# Side-chain preferences of a minibinder against a flavin reductase family protein

The target is a flavin reductase family protein from Pseudonocardiaceae, possibly a single domain of it. The binding site spans helices, strands and loops, and mixes aromatic side chains with positively charged ones. All structures and binding effects described here are computed, and none has been tested experimentally.

Target sequence: MDADTFRHAMAQLAAPLTVLTCYGPSGEPIGLTVNAVCSVSASPPLVAVCLNRSNYSHDMVVAARRVCLHVLEPGQEGLAFHFAKPIDRFAGVSVLHGDAPELGDVRLRILCTPDGVRDGGDHTILLGRVVSVVSPEEGDGGGLVWHRRGPVDARRSA

Starting minibinder, 93 residues: SEDDERLEKFKKGMEEYLLKDAKEYYKEVKKLIKKEDKKELDKAYKEKAEGLKEFFDKMDLDEFYDMMQYNLSALQKFLLKHYKKFEKLLKRR

Folding the sequences together gives this model.
């Protein structure tokens, strides 16, 4: 299968544009932009995150006690840009420090405990057992979605 | 296409954001390092900014999409190389 055919086909799959956070082995906050996140199970509550093995943060994320997934809102592309970096200074980012670093003004936060890995070729498939969810927005929130080659507003509000 | 226009806007936004971030970090580091190291820092910042522009200029939309979709490793390796120079000067302070 040529790369253009595969790329075009995968662009049809929608996924939330998220930032994953955790603490590294020295207690340093880590953030990483990801979009390979999906629901796996309701009982038990599981999500999956695909992490490229060559990613700078890979080993630290896999070994973390807790990870937090943050679904971004439309207009928060800057957070996705910020956390695309290998070293994240968190300067200028509003953070609550708990079991994992928590970003405040996002569409959805999902706190997970890593609960196993699977071989995904050049990626590790990390299973996360969901501990808690927080949605700060009431009634009309849309998420920032990676779909059709880029970010879109899940609400499609006109 | 509309999808390509959206992706191009996102790519340009990422470049602009990262250039701004590099400038802000450079200003912070400059305040902290030894006076005699400031010329070395200025040179490192100029190389980082020019290199970042070139990194995005060489990348077409398909390459940018692949990076965002599957792995930010190329960008992360590039950035790490240049942050390392700043951190070396900070250790000498």
């Amino acid at each position: 299968m040529d790369a253009d055919t595969f790329r075009h086909a995968m662009a049809q799959l929608a996924a939330p544009l998220t930032v994953l956070t955790c603490y590294g082995p020295s207690g340093e906050p880590i953030g990483l932009t990801v979009n390979a996140v999906c629901s796996v199970s309701a009982s038990p509550p599981l999500v999956a995150v695909c992490l490229n093995r060559s990613n700078y943060s890979h080993d630290m994320v896999v070994a973390a006690r807790r990870v937090c997934l943050h679904v971004l809102e439309p207009g928060q592309e800057g957070l996705a840009f910020h956390f695309a970096k290998p070293i994240d200074r968190f300067a200028g980012v509003s953070v609550l420090h708990g079991d994992a670093p928590e970003l405040g003004d996002v569409r959805l936060r999902i706190l997970c405990t890593p609960d196993g890995v699977r071989d995904g070729g050049d990626h590790t498939i990390l299973l996360g057992r969901v501990v808690s969810v927080v949605s700060p927005e009431e009634g009309d929130g849309g998420g920032l979605v990676w779909h059709r080659r880029g970010p879109v507003d899940a609400r499609r509000s006109a | 296409s509309e999808d390509d226009e959206r992706l191009e806007k996102f790519k340009k936004g990422m470049e602009e954001y990262l250039l701004k971030d590099a400038k802000e970090y450079y200003k912070e580091v400059k305040k902290l390092i030894k006076k005699e190291d400031k010329k070395e820092l200025d040179k490192a910042y100029k190389e980082k900014a020019e290199g970042l522009k070139e990194f995005f200029d060489k990348m077409d939309l398909d390459e940018f999409y692949d990076m965002m979709q599957y792995n930010l490793s190329a960008l992360q390796k590039f950035l790490l190389k240049h942050y390392k120079k700043f951190e070396k000067l900070l250790k000498r302070r």

The binder initially meets the target mainly through helices 1, 3 and 4. Each step makes substitutions in the template, meaning the best binder design so far.

## 1. G13->A + Y65->E + Y83->D

After G13->A + Y65->E + Y83->D, the binder is predicted to bind much more tightly. In helix 1, A13 rests a methyl group on target F81, which glycine only grazed. In helix 3, E65 gives up tyrosine's packing against target R7, A11 and W146 but forms a salt bridge with R149. In helix 4, D83 exchanges a marginal contact with target K85 for a salt bridge with R89. Charge pairing plausibly helps, although the contributions cannot be separated. All three substitutions enter the template.

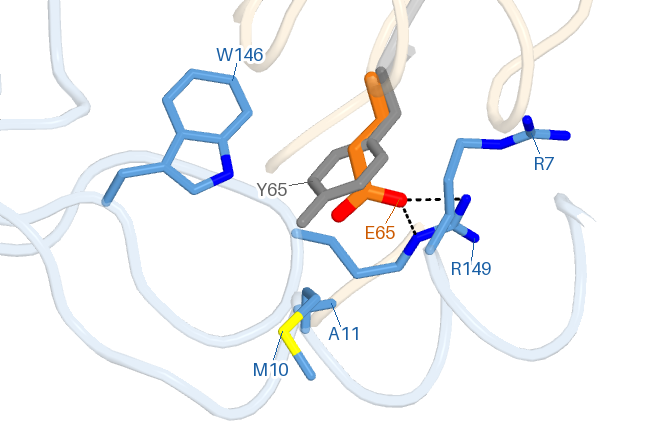
Y65->E, with the old side chain in gray, the new one in orange, and target R7, M10, A11, W146 and R149 in blue. Dashes in these pictures mark polar contacts in a single prediction; the text goes by what most predictions agree on, which may be fewer bonds.

## 2. D3->E + E65->V + D83->W

For D3->E + E65->V + D83->W, the prediction reads as a large loss in affinity. No reliable binding mode emerges, so only the template's contacts offer clues. Valine and tryptophan cannot maintain the salt bridges to target R149 and R89, while glutamate lengthens the helix 1 side chain paired with target R148. Disrupted charge pairing is a reasonable inference, and the template is retained.

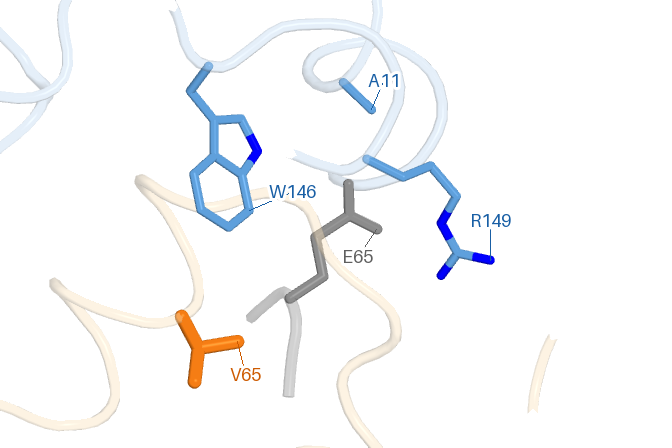
E65->V, overlaid on the template's pose, beside target A11, W146 and R149.

## 3. F10->R + Y70->L + D83->A

Under F10->R + Y70->L + D83->A, the interface is expected to become far weaker. In the template, F10 of helix 1 lies against target E77, F81, W146 and P151, a largely nonpolar setting that probably suits arginine poorly. The variant also removes the helix 3 ring touching target F6 and H123, and the charge paired with R89. Its own placement is uncertain, and it is discarded.

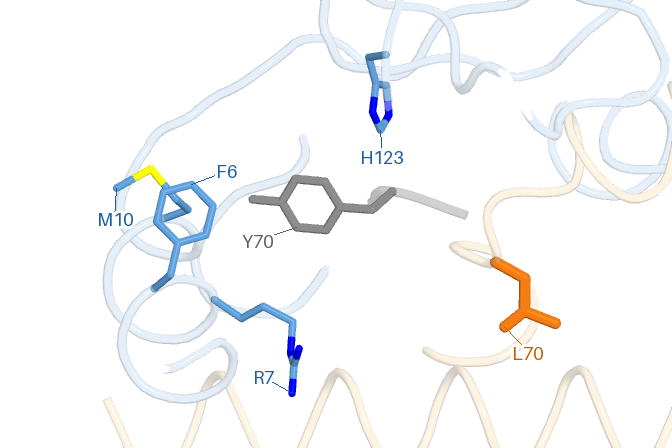
Y70->L, superimposed on the template's pose, near target F6, R7, M10 and H123.

## 4. Q69->M

In silico, the affinity of the Q69->M variant is on par with the template's. Q69, in helix 3, hydrogen-bonds to target N35 and W146 and leans on the latter. Methionine loses those bonds but keeps the packing and reaches target M10. Added nonpolar contact may offset the missing polar interactions. The template keeps glutamine.

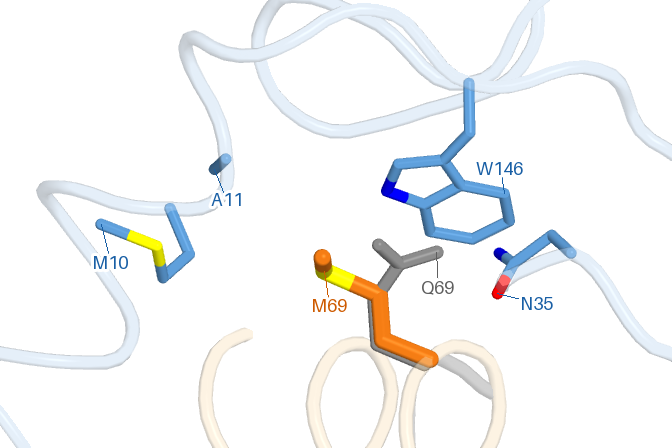
Q69->M among target M10, A11, N35 and W146.

## 5. F10->I + L72->M + S73->Q

With F10->I + L72->M + S73->Q, interaction with the target is predicted to be strongly disfavored. Isoleucine preserves hydrophobicity but lacks the flat ring that meets target F81 and W146. In helix 4, longer side chains replace L72 and S73, which lie against target A84 and S54 respectively. Any of these shape changes could be responsible, and no dependable complex distinguishes them. None is kept.

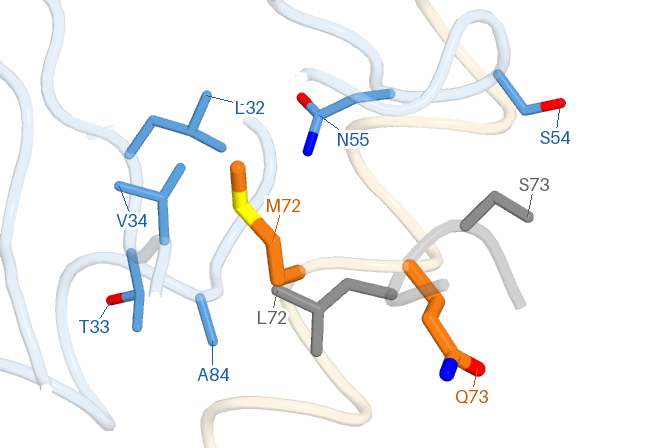
L72->M + S73->Q, laid over the template's pose, with target L32, S54, N55 and A84.

## 6. R6->K + F10->I + E65->Y

Modeling suggests that R6->K + F10->I + E65->Y greatly loosens binding relative to the template. R6, in helix 1, hydrogen-bonds to the backbone of target H147 and R148, an arrangement that lysine's single amine may not reproduce. The F10 ring is again removed, and restoring tyrosine at 65 forfeits a salt bridge to target R149. The new contacts cannot be assigned, and the template stands.

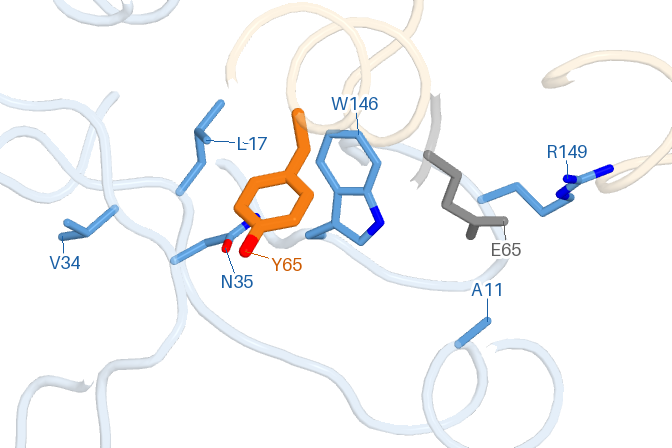
E65->Y, placed in the template's pose, near target A11, N35, W146 and R149.

## 7. S73->N

After S73->N, the binder is expected to bind more loosely. Serine, near the start of helix 4, sits against target S54, whereas asparagine makes only glancing contact. The larger amide seems to fit this close approach less well than a small hydroxyl group, so serine stays.

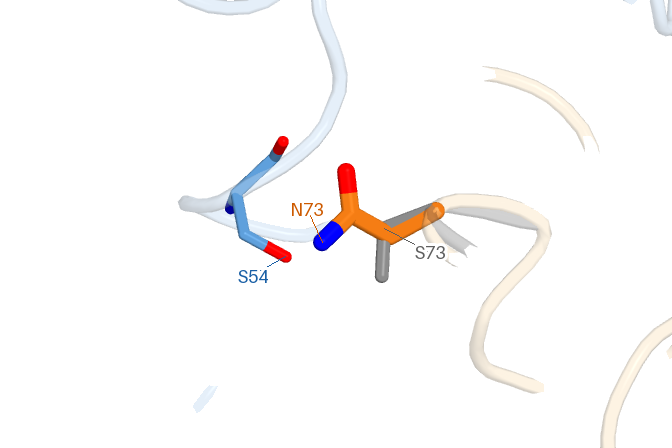
S73->N opposite target S54.

## 8. F10->M + Y17->Q + D21->Y

The computed verdict on F10->M + Y17->Q + D21->Y is a large drop in affinity. All three positions lie along helix 1. In the template, F10 and Y17 both contact target F81, Y17 also touches G78 and hydrogen-bonds to H82, and D21 pairs with target K85. Losing those rings and that charge probably undermines the helix's fit, though the variant yields no trustworthy geometry. It is set aside.

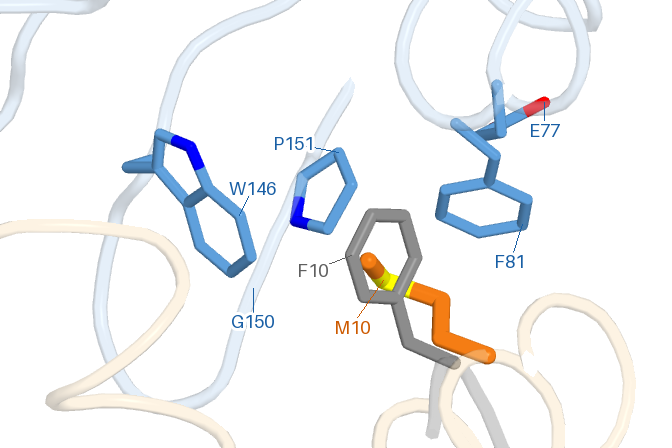
F10->M with target E77, F81, W146, G150 and P151.

## 9. F10->M + E65->Y + Q76->E

Under F10->M + E65->Y + Q76->E, the modeled interface becomes much weaker. Besides removing the F10 ring and the E65 salt bridge to target R149, the variant alters Q76 in helix 4, which contacts target P86 and hydrogen-bonds to the backbone of Y56. Glutamate cannot donate a hydrogen bond as glutamine can, which may matter here. The bound arrangement is unresolved, and the template is unchanged.

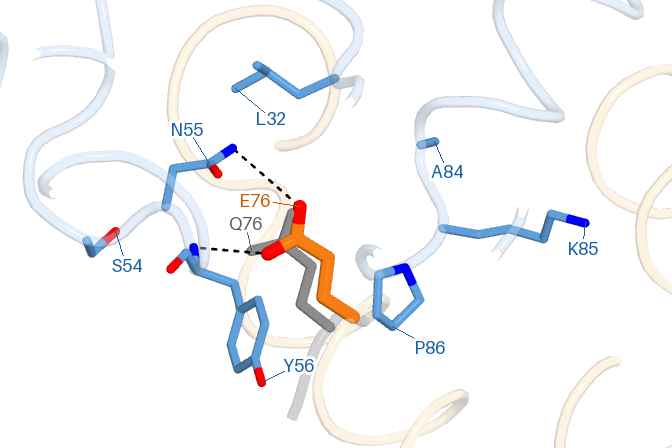
Q76->E surrounded by target N55, Y56, A84, K85 and P86.

## 10. R6->Y + F10->V + E87->R

In silico, the affinity of R6->Y + F10->V + E87->R falls far below the template's. Tyrosine is unlikely to match arginine's bonds to the backbone of target H147 and R148, and valine offers less surface to F81 and W146. E87, in helix 4, only brushes target I87, making the helix 1 changes the likelier causes. No credible complex is available to check this, and the variant is dropped.

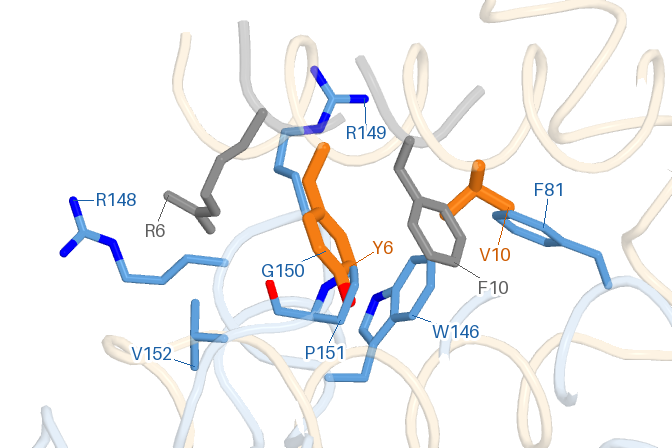
R6->Y + F10->V, overlaid on the template's pose, with target F81, W146, R148 and P151.

## 11. E8->K + M68->F + A74->P

With E8->K + M68->F + A74->P, interaction with the target is predicted to be favored. Position 68, in helix 3, contacts target W146 before and after, and a rigid aromatic ring may complement the indole better than methionine does. Neighboring Q69 loses its hydrogen bond to W146 but gains packing against target N35. Positions 8 and 74 make no lasting target contact in either form, though they could affect the binder's fold. The credit cannot be divided, and all three join the template.

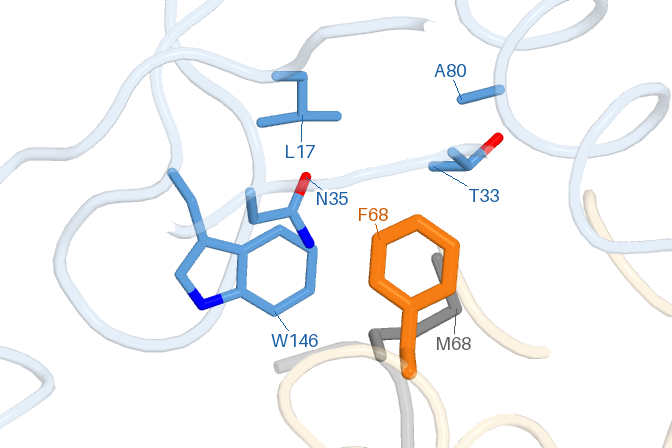
M68->F beside target L17, T33, N35, A80 and W146.

## 12. D4->G + F10->I + F68->L

Modeling indicates that D4->G + F10->I + F68->L sharply weakens binding. Glycine removes the salt bridge from binder D4 to target R149 and may destabilize helix 1. The other substitutions replace rings that lie against target W146 with aliphatic groups. The variant cannot be positioned with confidence, so these explanations remain tentative. It is not carried forward.

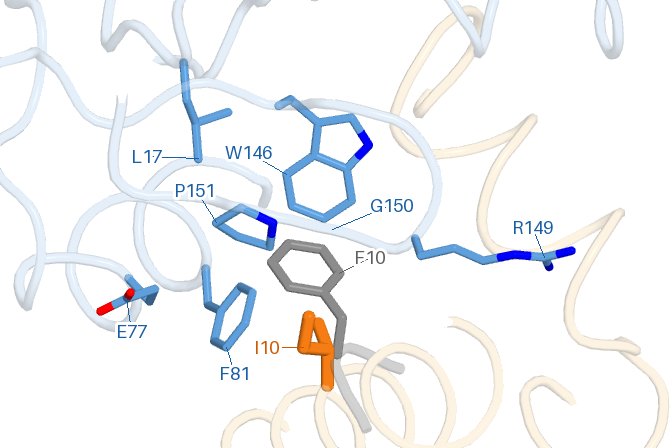
F10->I near target L17, F81, W146 and P151.

## 13. R6->K + Y70->W + Q76->E

After R6->K + Y70->W + Q76->E, predicted binding is far looser. Each original residue takes part in backbone hydrogen bonding: R6 with target H147 and R148, Y70 with N52 and H123, and Q76 with Y56 and A84. Altered donors at 6 and 76, or a bulkier ring beside target F6, could upset this network. No convincing binding mode is found, and the template remains.

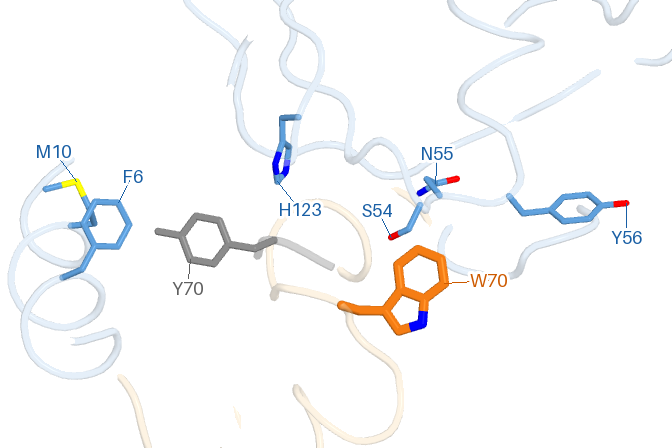
Y70->W, superimposed on the template's pose, among target F6, M10, S54 and H123.

## 14. L80->P

The computed reading of L80->P is a large loss in affinity. Leucine, in helix 4, nestles against target Y56, P86 and I87, while proline merely skims I87 and D88. Binder S73 also loses its packing with target S54, and Q76 its bonds to the target backbone. Because proline lacks the amide hydrogen a helix needs, distortion probably compounds the lost hydrophobic contact. Leucine is retained.

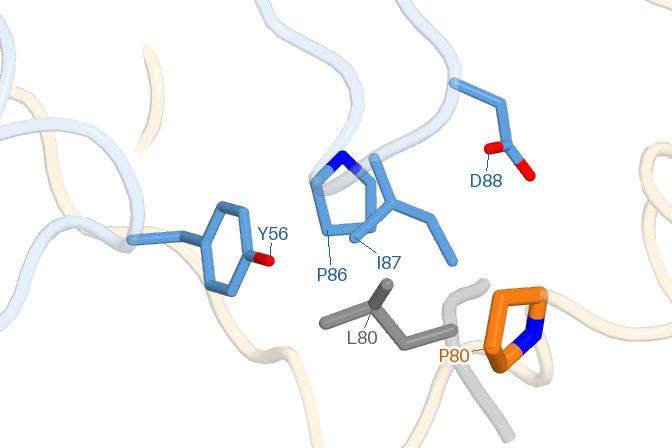
L80->P with target Y56, P86, I87 and D88.

## 15. F10->I + Y17->L + Q69->I

Under F10->I + Y17->L + Q69->I, the interface is expected to weaken severely. These aliphatic replacements remove the rings against target F81, along with the hydrogen bonds from Y17 to target H82 and from Q69 to target N35. Hydrophobicity alone appears insufficient, although the variant's own contacts are undetermined. The template is kept.

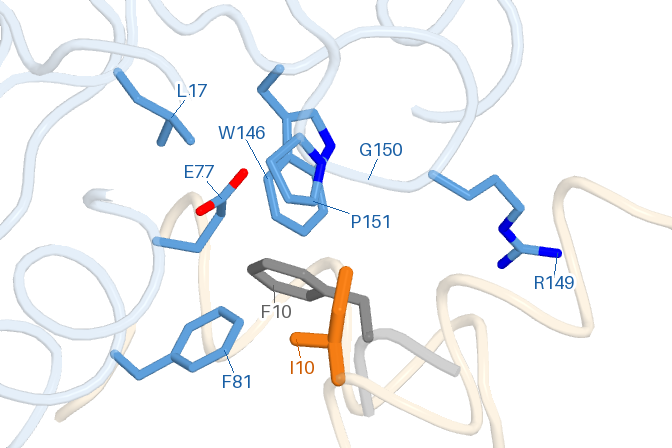
F10->I alongside target E77, F81, W146 and P151.

## 16. L79->Y

In silico, L79->Y improves affinity over the template. Both side chains reach from helix 4 to target K85 and P86, and tyrosine may offer that loop a broader face. Elsewhere, binder R6, Q69 and S73 gain hydrogen bonds to the target's G150 backbone, W146 and S54 respectively, while D21, Q69 and S73 lose some packing. The local contacts alone do not explain the gain. Y79 enters the template.

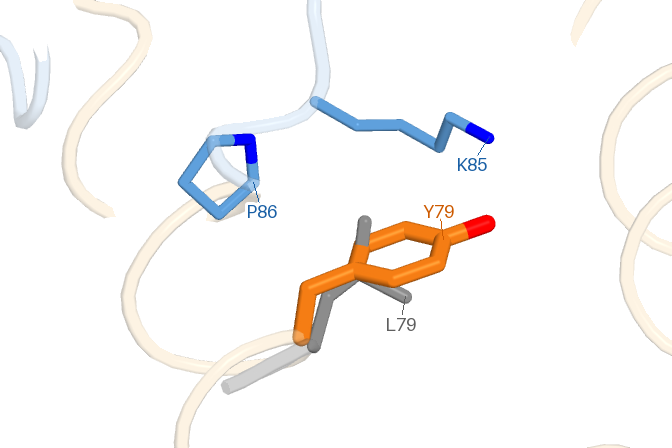
L79->Y against target K85 and P86.

## The resulting design and what the target favors

The best design overall: SEDDERLKKFKKAMEEYLLKDAKEYYKEVKKLIKKEDKKELDKAYKEKAEGLKEFFDKMDLDEFEDMFQYNLSPLQKFYLKHDKKFEKLLKRR

It carries G13->A + Y65->E + Y83->D from step 1, E8->K + M68->F + A74->P from step 11, and L79->Y from step 16. Its interface is modeled with confidence, and it is predicted to bind far better than the starting design.

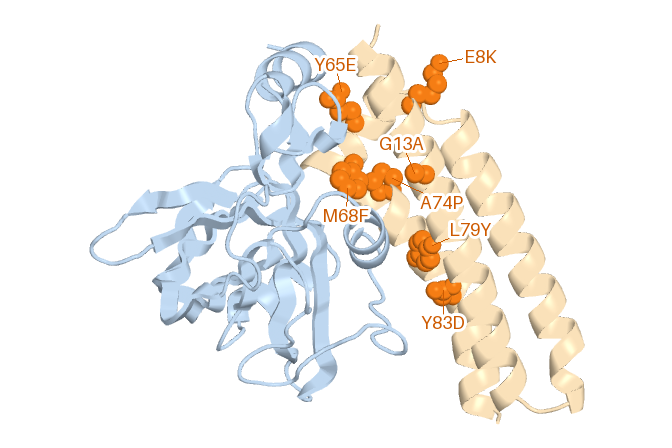
The final complex, with the target in pale blue, the binder in pale orange, and side chains that differ from the start as orange spheres.

The predictions favor aromatic packing around target F81 and W146, supplied by binder F10, Y17 and F68, with A13 alongside. Every variant lacking F10 fares far worse, although each carries other substitutions too. Around this core, the favored design places acidic residues at 3, 4, 21, 62, 65, 66 and 83 to meet target R7, K85, R89, R148 and R149. It also retains R6, Y70 and Q76 with their backbone hydrogen bonds.

Single substitutions give the clearest guidance: the predictions prefer serine to asparagine at 73, tyrosine to leucine at 79, and leucine to proline at 80, while 69 accepts glutamine or methionine. Above all, they argue against proline at 80 and, on evidence from combined substitutions, against replacing the core's rings or neutralizing the acids that face the target's basic residues.